A binder to this site on the Marinobacter DUF2384 domain-containing protein faced a mixed chemical problem: aliphatic and aromatic side chains lay alongside charged groups and a stretch of loop. All structures and effects were obtained by computation, and none was measured experimentally.

The target sequence was: MHHPPWKLRRLGGGHHQVILGYTHKCDNRNRRYAMDAATQQSRRDAAFQILTTWRLDPQQKDQLLDEYENVLSVLSIADSLYAIYEGDADRASRWPSRPNAAFGGQTPLEAMLSGDCERVRKYLKYHVYNA

The starting antibody Fv was: VH: EVQLVESGGGLIQPGGSLRLSCSASEFTLKDYSSTWVRQAPGKGLEWVSIIGPFGELIYADSVKGRFSISRDDSRNTLYLQMNSLRAEDTAVYYCARGFSEGGHPATSGAFDIWGQGTMVTVSS VL: QSALTQPPSASGSPGQSVTISCTGTRSDVGNLNRASWYQQHPGKAPKLIISEVNKRPSGVPARFSGSKSGNRASLTVSGLQTEDEADYYCSSVATKTDEVVFGTGTKVTVL

Here is the predicted structure of the unmutated complex.
Amino acid sequence: MHHPPWKLRRLGGGHHQVILGYTHKCDNRNRRYAMDAATQQSRRDAAFQILTTWRLDPQQKDQLLDEYENVLSVLSIADSLYAIYEGDADRASRWPSRPNAAFGGQTPLEAMLSGDCERVRKYLKYHVYNA
Amino acid sequence: EVQLVESGGGLIQPGGSLRLSCSASEFTLKDYSSTWVRQAPGKGLEWVSIIGPFGELIYADSVKGRFSISRDDSRNTLYLQMNSLRAEDTAVYYCARGFSEGGHPATSGAFDIWGQGTMVTVSS
Amino acid sequence: QSALTQPPSASGSPGQSVTISCTGTRSDVGNLNRASWYQQHPGKAPKLIISEVNKRPSGVPARFSGSKSGNRASLTVSGLQTEDEADYYCSSVATKTDEVVFGTGTKVTVL
């Protein structure tokens, strides 16, 4: 029984209002293709603010958020990071720009910009919640 | 017993390369942050590098671009690849495990398990 | 030049108290909210005695205590014993880079 204490913890609740709303919709086999444009724009705006804290330039932010699936991934990644760092947003915001062994020494942001948002999202979600 | 054991130290000429190993017993290395800390003869402790449990890689400015920290999860072993070695890199090199009282390893900069160290001497 | 400064030495007689300071000299290490302390005997690896300012790991005697005020962390060894003669290092984490910083070290002598 040598599991670190933090791997036994399930994190939930409203640390970041926008993040909590996405996971249930994305996992439902009943398709939600008719989600209205106002909701999508609200999520896009939230993701843009998150990426600003990760220090992407405006061109990179627009490029990344052009695909709605990336919007959802950014929100999920931010939620996972906030949980990992126990609400310390400053420390959470530094993970995406830091070189990372799981991504071959590249930063997670570099992986996301090259099209691997889902890989970054799954990495964090799996390691935080499923040990 | 919970243990870290360093190896791979030795005498090397300036400009040379050396790889240090740190084997962990009775705990899973990847579940914790792992660090290298060095101590030149008669001097204090100097932090070198850390690999976090979520893959984070951080280096001291004095070693950036020359040293590389890595971990082999299948062998439960931490490594430090040291390139372009200089006389000022002469030190005992310790590996250590990250600790947080009751807490998440990403929230602590404290290290609770240390190896006994391996000596690296960089001399002509 | 270290971002954490300690006095080079401190001393006390058995049974007395010794307090060691650790002062942050840069703004990013000066709040010391994650200060830790290590004891090192000659020829041995460091041993963690205080984490997160004032938390003792299991097995560390209660006579070791830590505190902070402003940009200064302190380690107090009360009821000084001969085995407490060692080098002591503080450590903290830089708040913007997450780099680990060790203090300059203090040699404690038991008289």

Binder residues are marked HC (heavy chain) or LC (light chain), and unmarked residues belong to the target. Numbering is sequential along each chain.

Trial 1 combined HC F54->L and HC H104->R. The phenylalanine had rested against W6, I84 and H127, while the histidine had touched W6 and hydrogen-bonded to the I84 backbone. With these mutations, the binder was predicted to grip better, and it became the running best. HC L54 lay among I84, Y85, W95 and H127, retaining its backbone hydrogen bonds to W95, N100 and Y123. HC R104 only grazed E86, and CDR-H1 lost contact with P4 and K7. Leucine may have fitted the hydrophobic pocket better, although its contribution was not isolated.

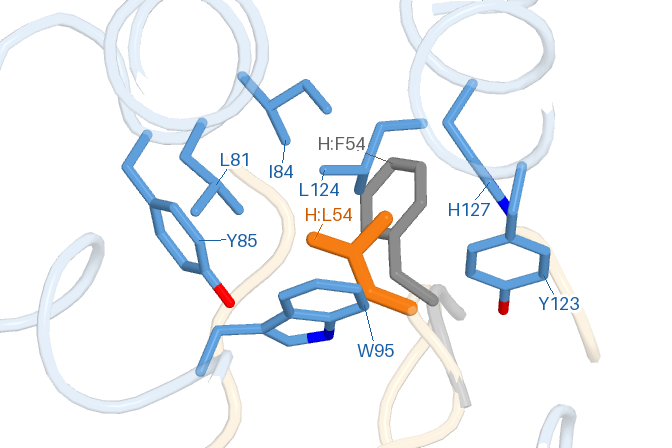
HC F54->L is shown with I84, Y85, W95 and H127, with the old side chain gray, the new one orange and target residues blue. Each close-up shows one of several predicted models, with close polar atoms joined by dashes; the text follows the consensus of the predictions, so the two can differ.

Trial 2 paired HC G55->L with LC T97->H. The glycine backbone had hydrogen-bonded to A101 and Y123, and the threonine backbone to R98. The pair was flagged for a possible large loss of predicted affinity. HC L55 kept the A101 bond and touched A102, but the bonds from HC 55 to Y123, HC L54 to W95 and LC 97 to R98 disappeared. A side chain at HC 55 may have strained the CDR-H2 turn.

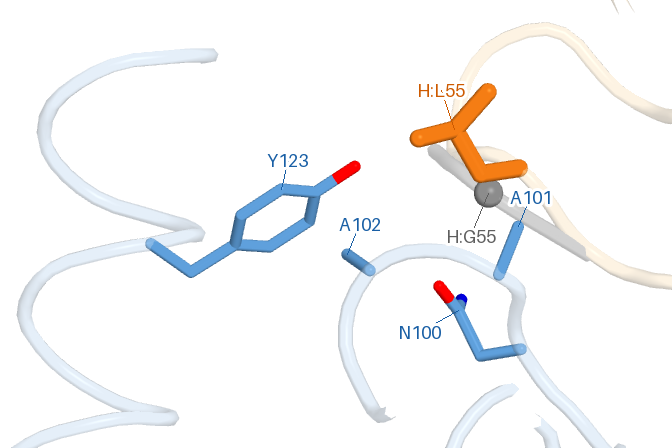
HC G55->L is shown with N100, A101, A102 and Y123.

Trial 3 concerned HC G55->I and HC L57->Y. Next to the glycine's partner A101, the leucine had covered the P99–A101 loop and formed a backbone hydrogen bond with P99. Predicted binding worsened sharply. No reliable bound arrangement emerged, so crowding against the loop was only a plausible explanation.

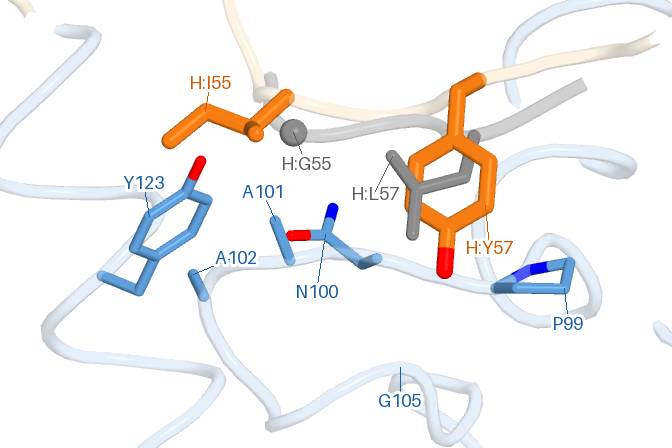
HC G55->I and HC L57->Y are shown with P99, N100, A101 and Y123.

Trial 4 introduced HC K30->L and HC L54->W, replacing a hydrogen-bond partner of Y126 and the pocket leucine. The binder was predicted to grip worse. HC L30 made no lasting contact. HC W54 kept the backbone bonds but lost side-chain contact with W95, and HC P105 left I84. The indole may have been too large to settle as leucine had.

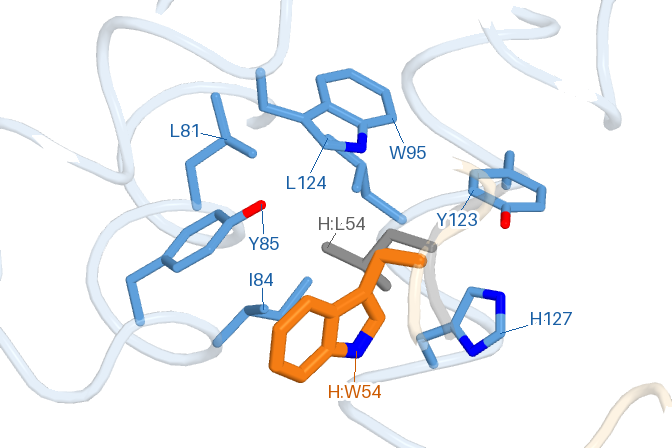
HC L54->W is shown with I84, Y85, W95 and H127.

Trial 5 applied HC P53->V and HC L57->V. The proline had brushed Y123 and H127, and the leucine had spanned P99–A101. The calculation flagged a large possible affinity loss. HC V53 remained peripheral, HC V57 lost N100 while keeping the P99 bond, and HC I58 left R98. These modest changes did not readily explain the penalty, although removing proline may have loosened CDR-H2.

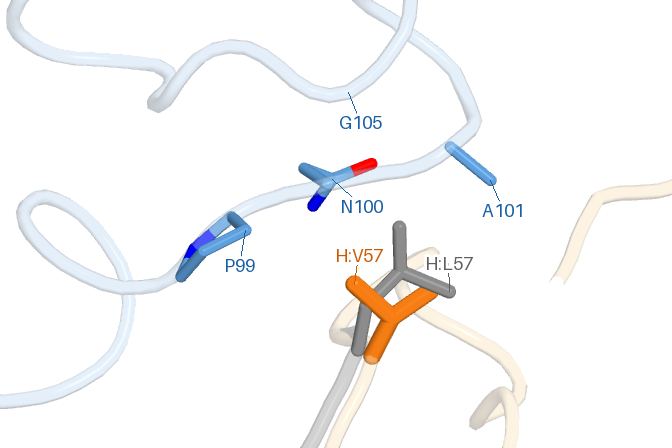
HC L57->V is shown with P99, N100 and A101.

In trial 6, the mutations were HC K30->E and HC R104->F, at residues that had bonded to Y126 and grazed E86, respectively. Predicted binding held about level, leaving the running best unchanged. HC E30 lost Y126, whereas HC F104 leaned against Y85 and R91. Either the effects offset each other or neither mattered much.

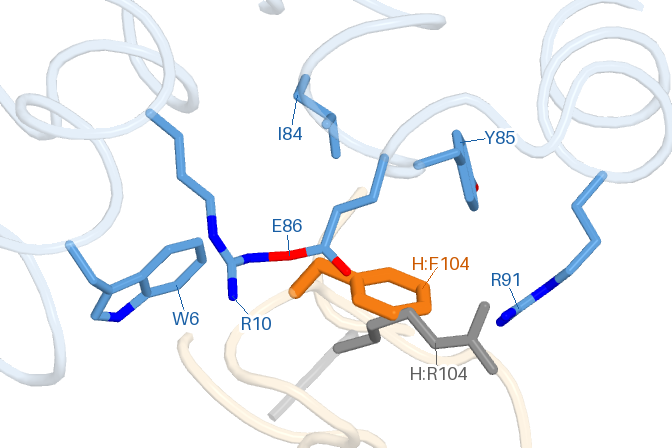
HC R104->F is shown with Y85, E86 and R91, with the old binder superimposed on the new pose.

Trial 7 combined HC E56->L, HC I58->W and LC T95->Q. The glutamate had hydrogen-bonded to Y85 and lain against W95 and R98, the isoleucine had touched R98, and the threonine backbone had bonded to R94. The modelled grip was far weaker, and the binder could not be placed reliably. Removing an acid and adding bulk beside R98 were possible causes.

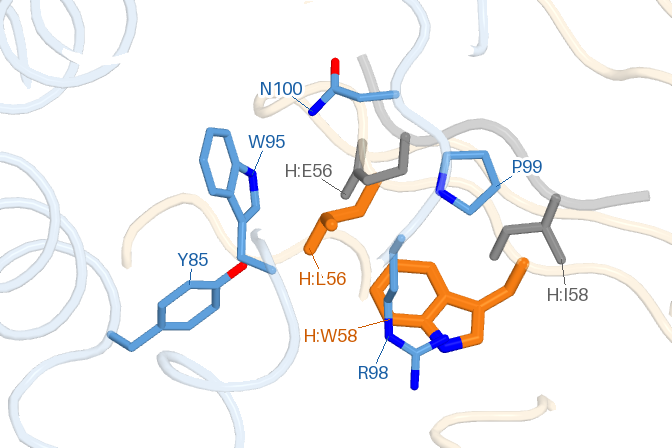
HC E56->L and HC I58->W are shown with Y85, W95 and R98.

Trial 8 made HC L54->F and LC T97->P, altering the pocket leucine and the threonine whose backbone bonded to R98. A large possible loss was flagged in predicted affinity. The pose shifted, and HC F54 lacked leucine's side-chain contacts with Y85 and W95, although LC P97 retained the R98 bond. This agreed with a preference for leucine, but proline may also have distorted CDR-L3.

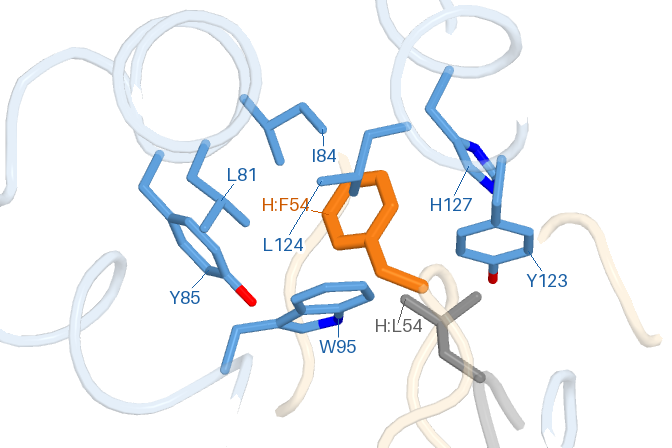
HC L54->F is shown with I84, Y85, W95 and H127.

Trial 9 examined HC E56->D and HC G109->F. The glutamate had engaged Y85, W95 and R98, while the glycine had no persistent partner. Predicted binding improved, and this design became the running best. HC D56 exchanged the Y85 hydrogen bond for a salt bridge with R98, and HC F109 lightly touched R91. HC L54 also reached L124, and LC R34 paired with E86. The shorter acid may have let CDR-H2 seat more closely.

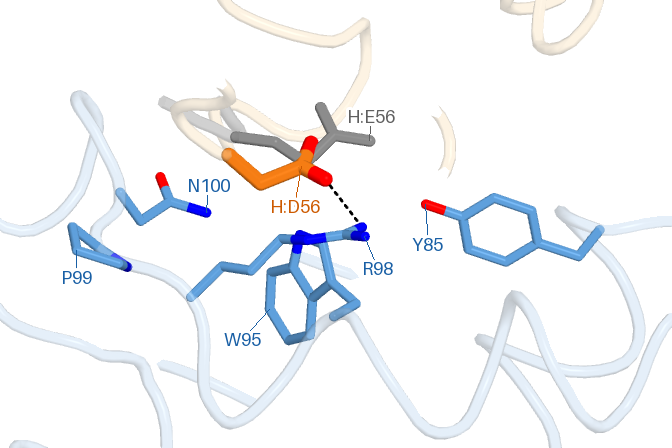
HC E56->D is shown with Y85, W95 and R98.

Trial 10 introduced HC S34->M, HC G103->R and HC A106->S. Of the original residues, only the glycine had approached the target, skimming N130 and A131. The binder was predicted to grip better, and all three mutations entered the running best. HC R103 hydrogen-bonded to the V128 backbone, while HC M34 and HC S106 made no stable contact. HC F109 settled against R91, and LC R34 switched from E86 to D88. Arginine's reach offered a likely benefit, though the other mutations could have helped shape the loops.

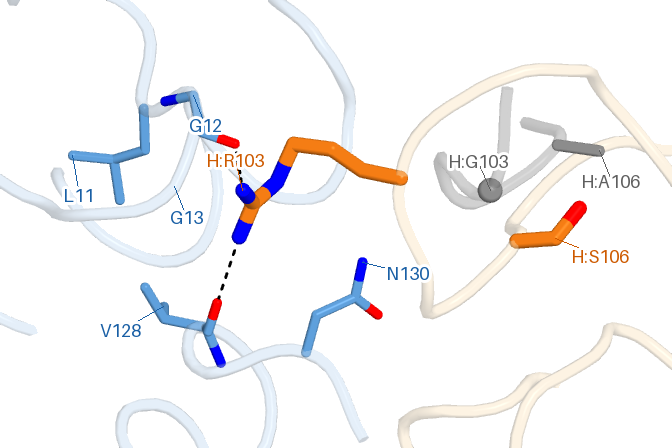
HC G103->R and HC A106->S are shown with V128 and N130, with the old binder superimposed on the new pose.

Trial 11 paired HC G55->W with HC F109->K, at residues that had bonded to A101 and rested against R91. The prediction flagged a possible steep affinity loss. HC W55 added contacts with A102 and Y123, but HC L57 lost A101. HC K109 placed a positive charge beside R91, and the bonds from HC T107 to R91 and HC R103 to V128 disappeared. Crowding and charge repulsion were both plausible causes.

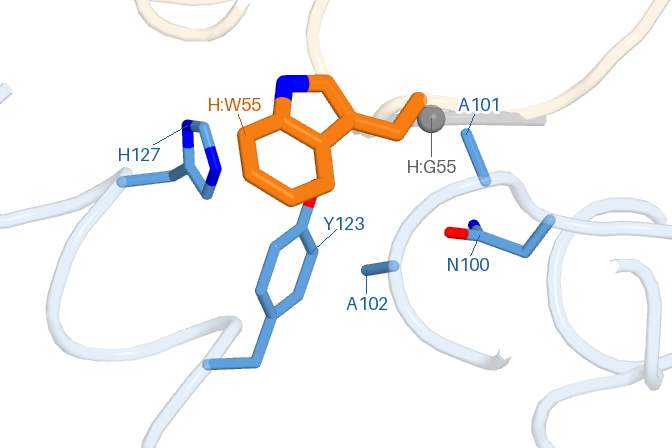
HC G55->W is shown with A101, A102 and Y123.

Trial 12 involved HC D56->E and HC L57->D. The aspartate had lain against W95 and R98, and the leucine along P99–A101. Computed binding worsened greatly. HC E56 regained the Y85 bond, but HC D57 lost the backbone bond to P99 and nearly all loop contact. Because glutamate had been accommodated earlier, the likelier cause was a charge against the largely nonpolar loop surface.

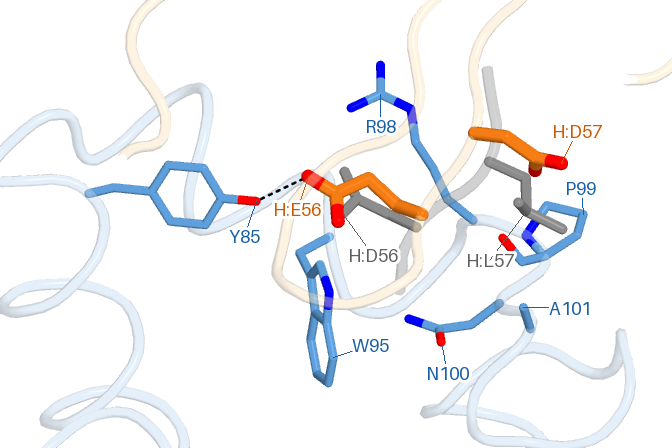
HC D56->E and HC L57->D are shown with Y85, W95, R98, P99 and A101.

Trial 13 applied HC I58->E and HC R103->L, replacing a contact with R98 and the hydrogen bond to V128. The binder was predicted to grip far worse. HC E58 scarcely reached R98 despite its complementary charge, HC L103 merely grazed E86, and LC T97 lost its R98 bond. Disruption at either site could have contributed.

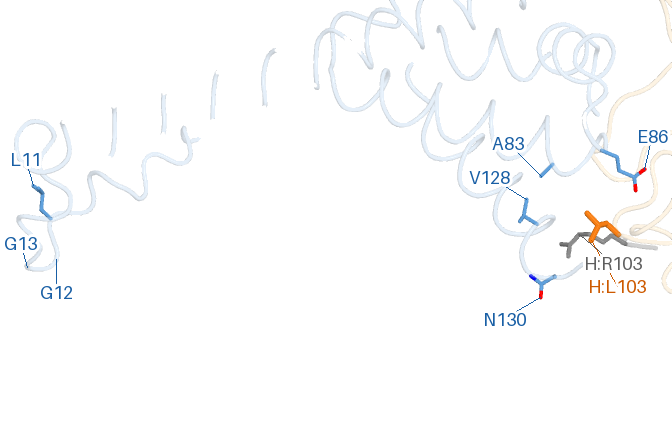
HC R103->L is shown with E86, V128 and N130.

Trial 14 combined HC L57->I and HC F109->D, whose predecessors had rested on P99–A101 and R91. The pair was flagged as a possible neutral change in predicted affinity and was not retained. HC I57 kept the P99 backbone bond but lost its side-chain contacts. HC D109 formed a salt bridge with R91, and HC R103 traded V128 for a salt bridge with E86. The new charge pairs may have compensated for the losses.

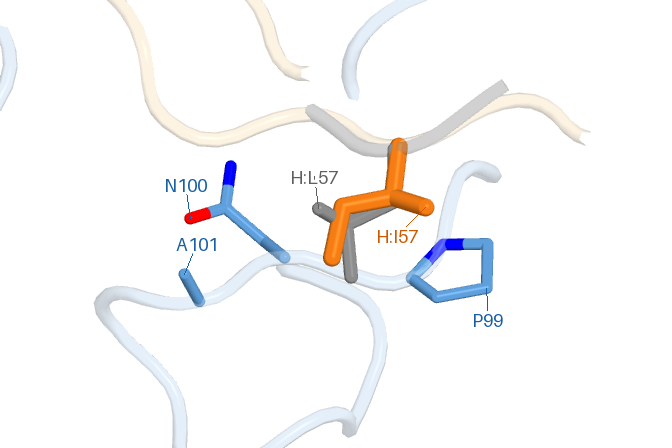
HC L57->I is shown with P99, N100 and A101.

The best design overall came from trial 10 and was predicted to bind far better than the start. It carried HC S34->M, F54->L, E56->D, G103->R, H104->R, A106->S and G109->F, with the LC unchanged.

Its sequence was: VH: EVQLVESGGGLIQPGGSLRLSCSASEFTLKDYSMTWVRQAPGKGLEWVSIIGPLGDLIYADSVKGRFSISRDDSRNTLYLQMNSLRAEDTAVYYCARGFSEGRRPSTSFAFDIWGQGTMVTVSS VL: QSALTQPPSASGSPGQSVTISCTGTRSDVGNLNRASWYQQHPGKAPKLIISEVNKRPSGVPARFSGSKSGNRASLTVSGLQTEDEADYYCSSVATKTDEVVFGTGTKVTVL

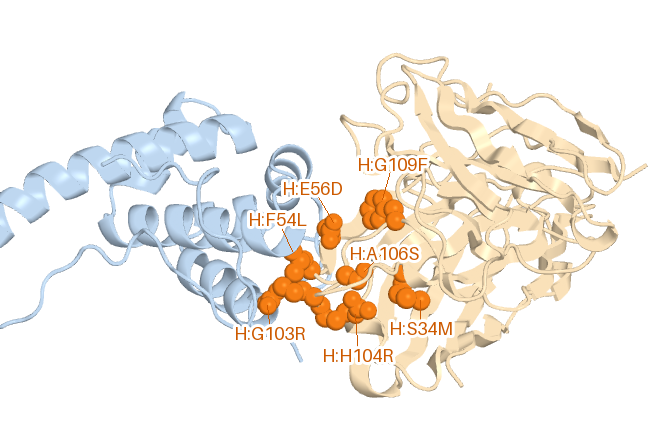
The whole final complex is shown with the target pale blue, the binder pale orange and the side chains that differ from the start as orange spheres.

Because mutations were always combined, individual preferences remained inferences. The predictions favored an interface centered on CDR-H2, with leucine at HC 54 among I84, Y85, W95, L124 and H127, and glycine at HC 55 bonding to A101. They also favored a short acid at HC 56 and isoleucine at HC 58 beside R98, and leucine or possibly isoleucine at HC 57, preserving the backbone bond to P99. Around this core, HC R103 reached V128, and R91 accepted an aromatic or acidic partner at HC 109. LC R34 paired with D88, while LC D98 and the backbones of LC T95 and LC T97 held R94 and R98. The predictions argued against bulky side chains at HC 55, aromatic rings at HC 54, an acid at HC 57 or HC 58, and positive charge at HC 109.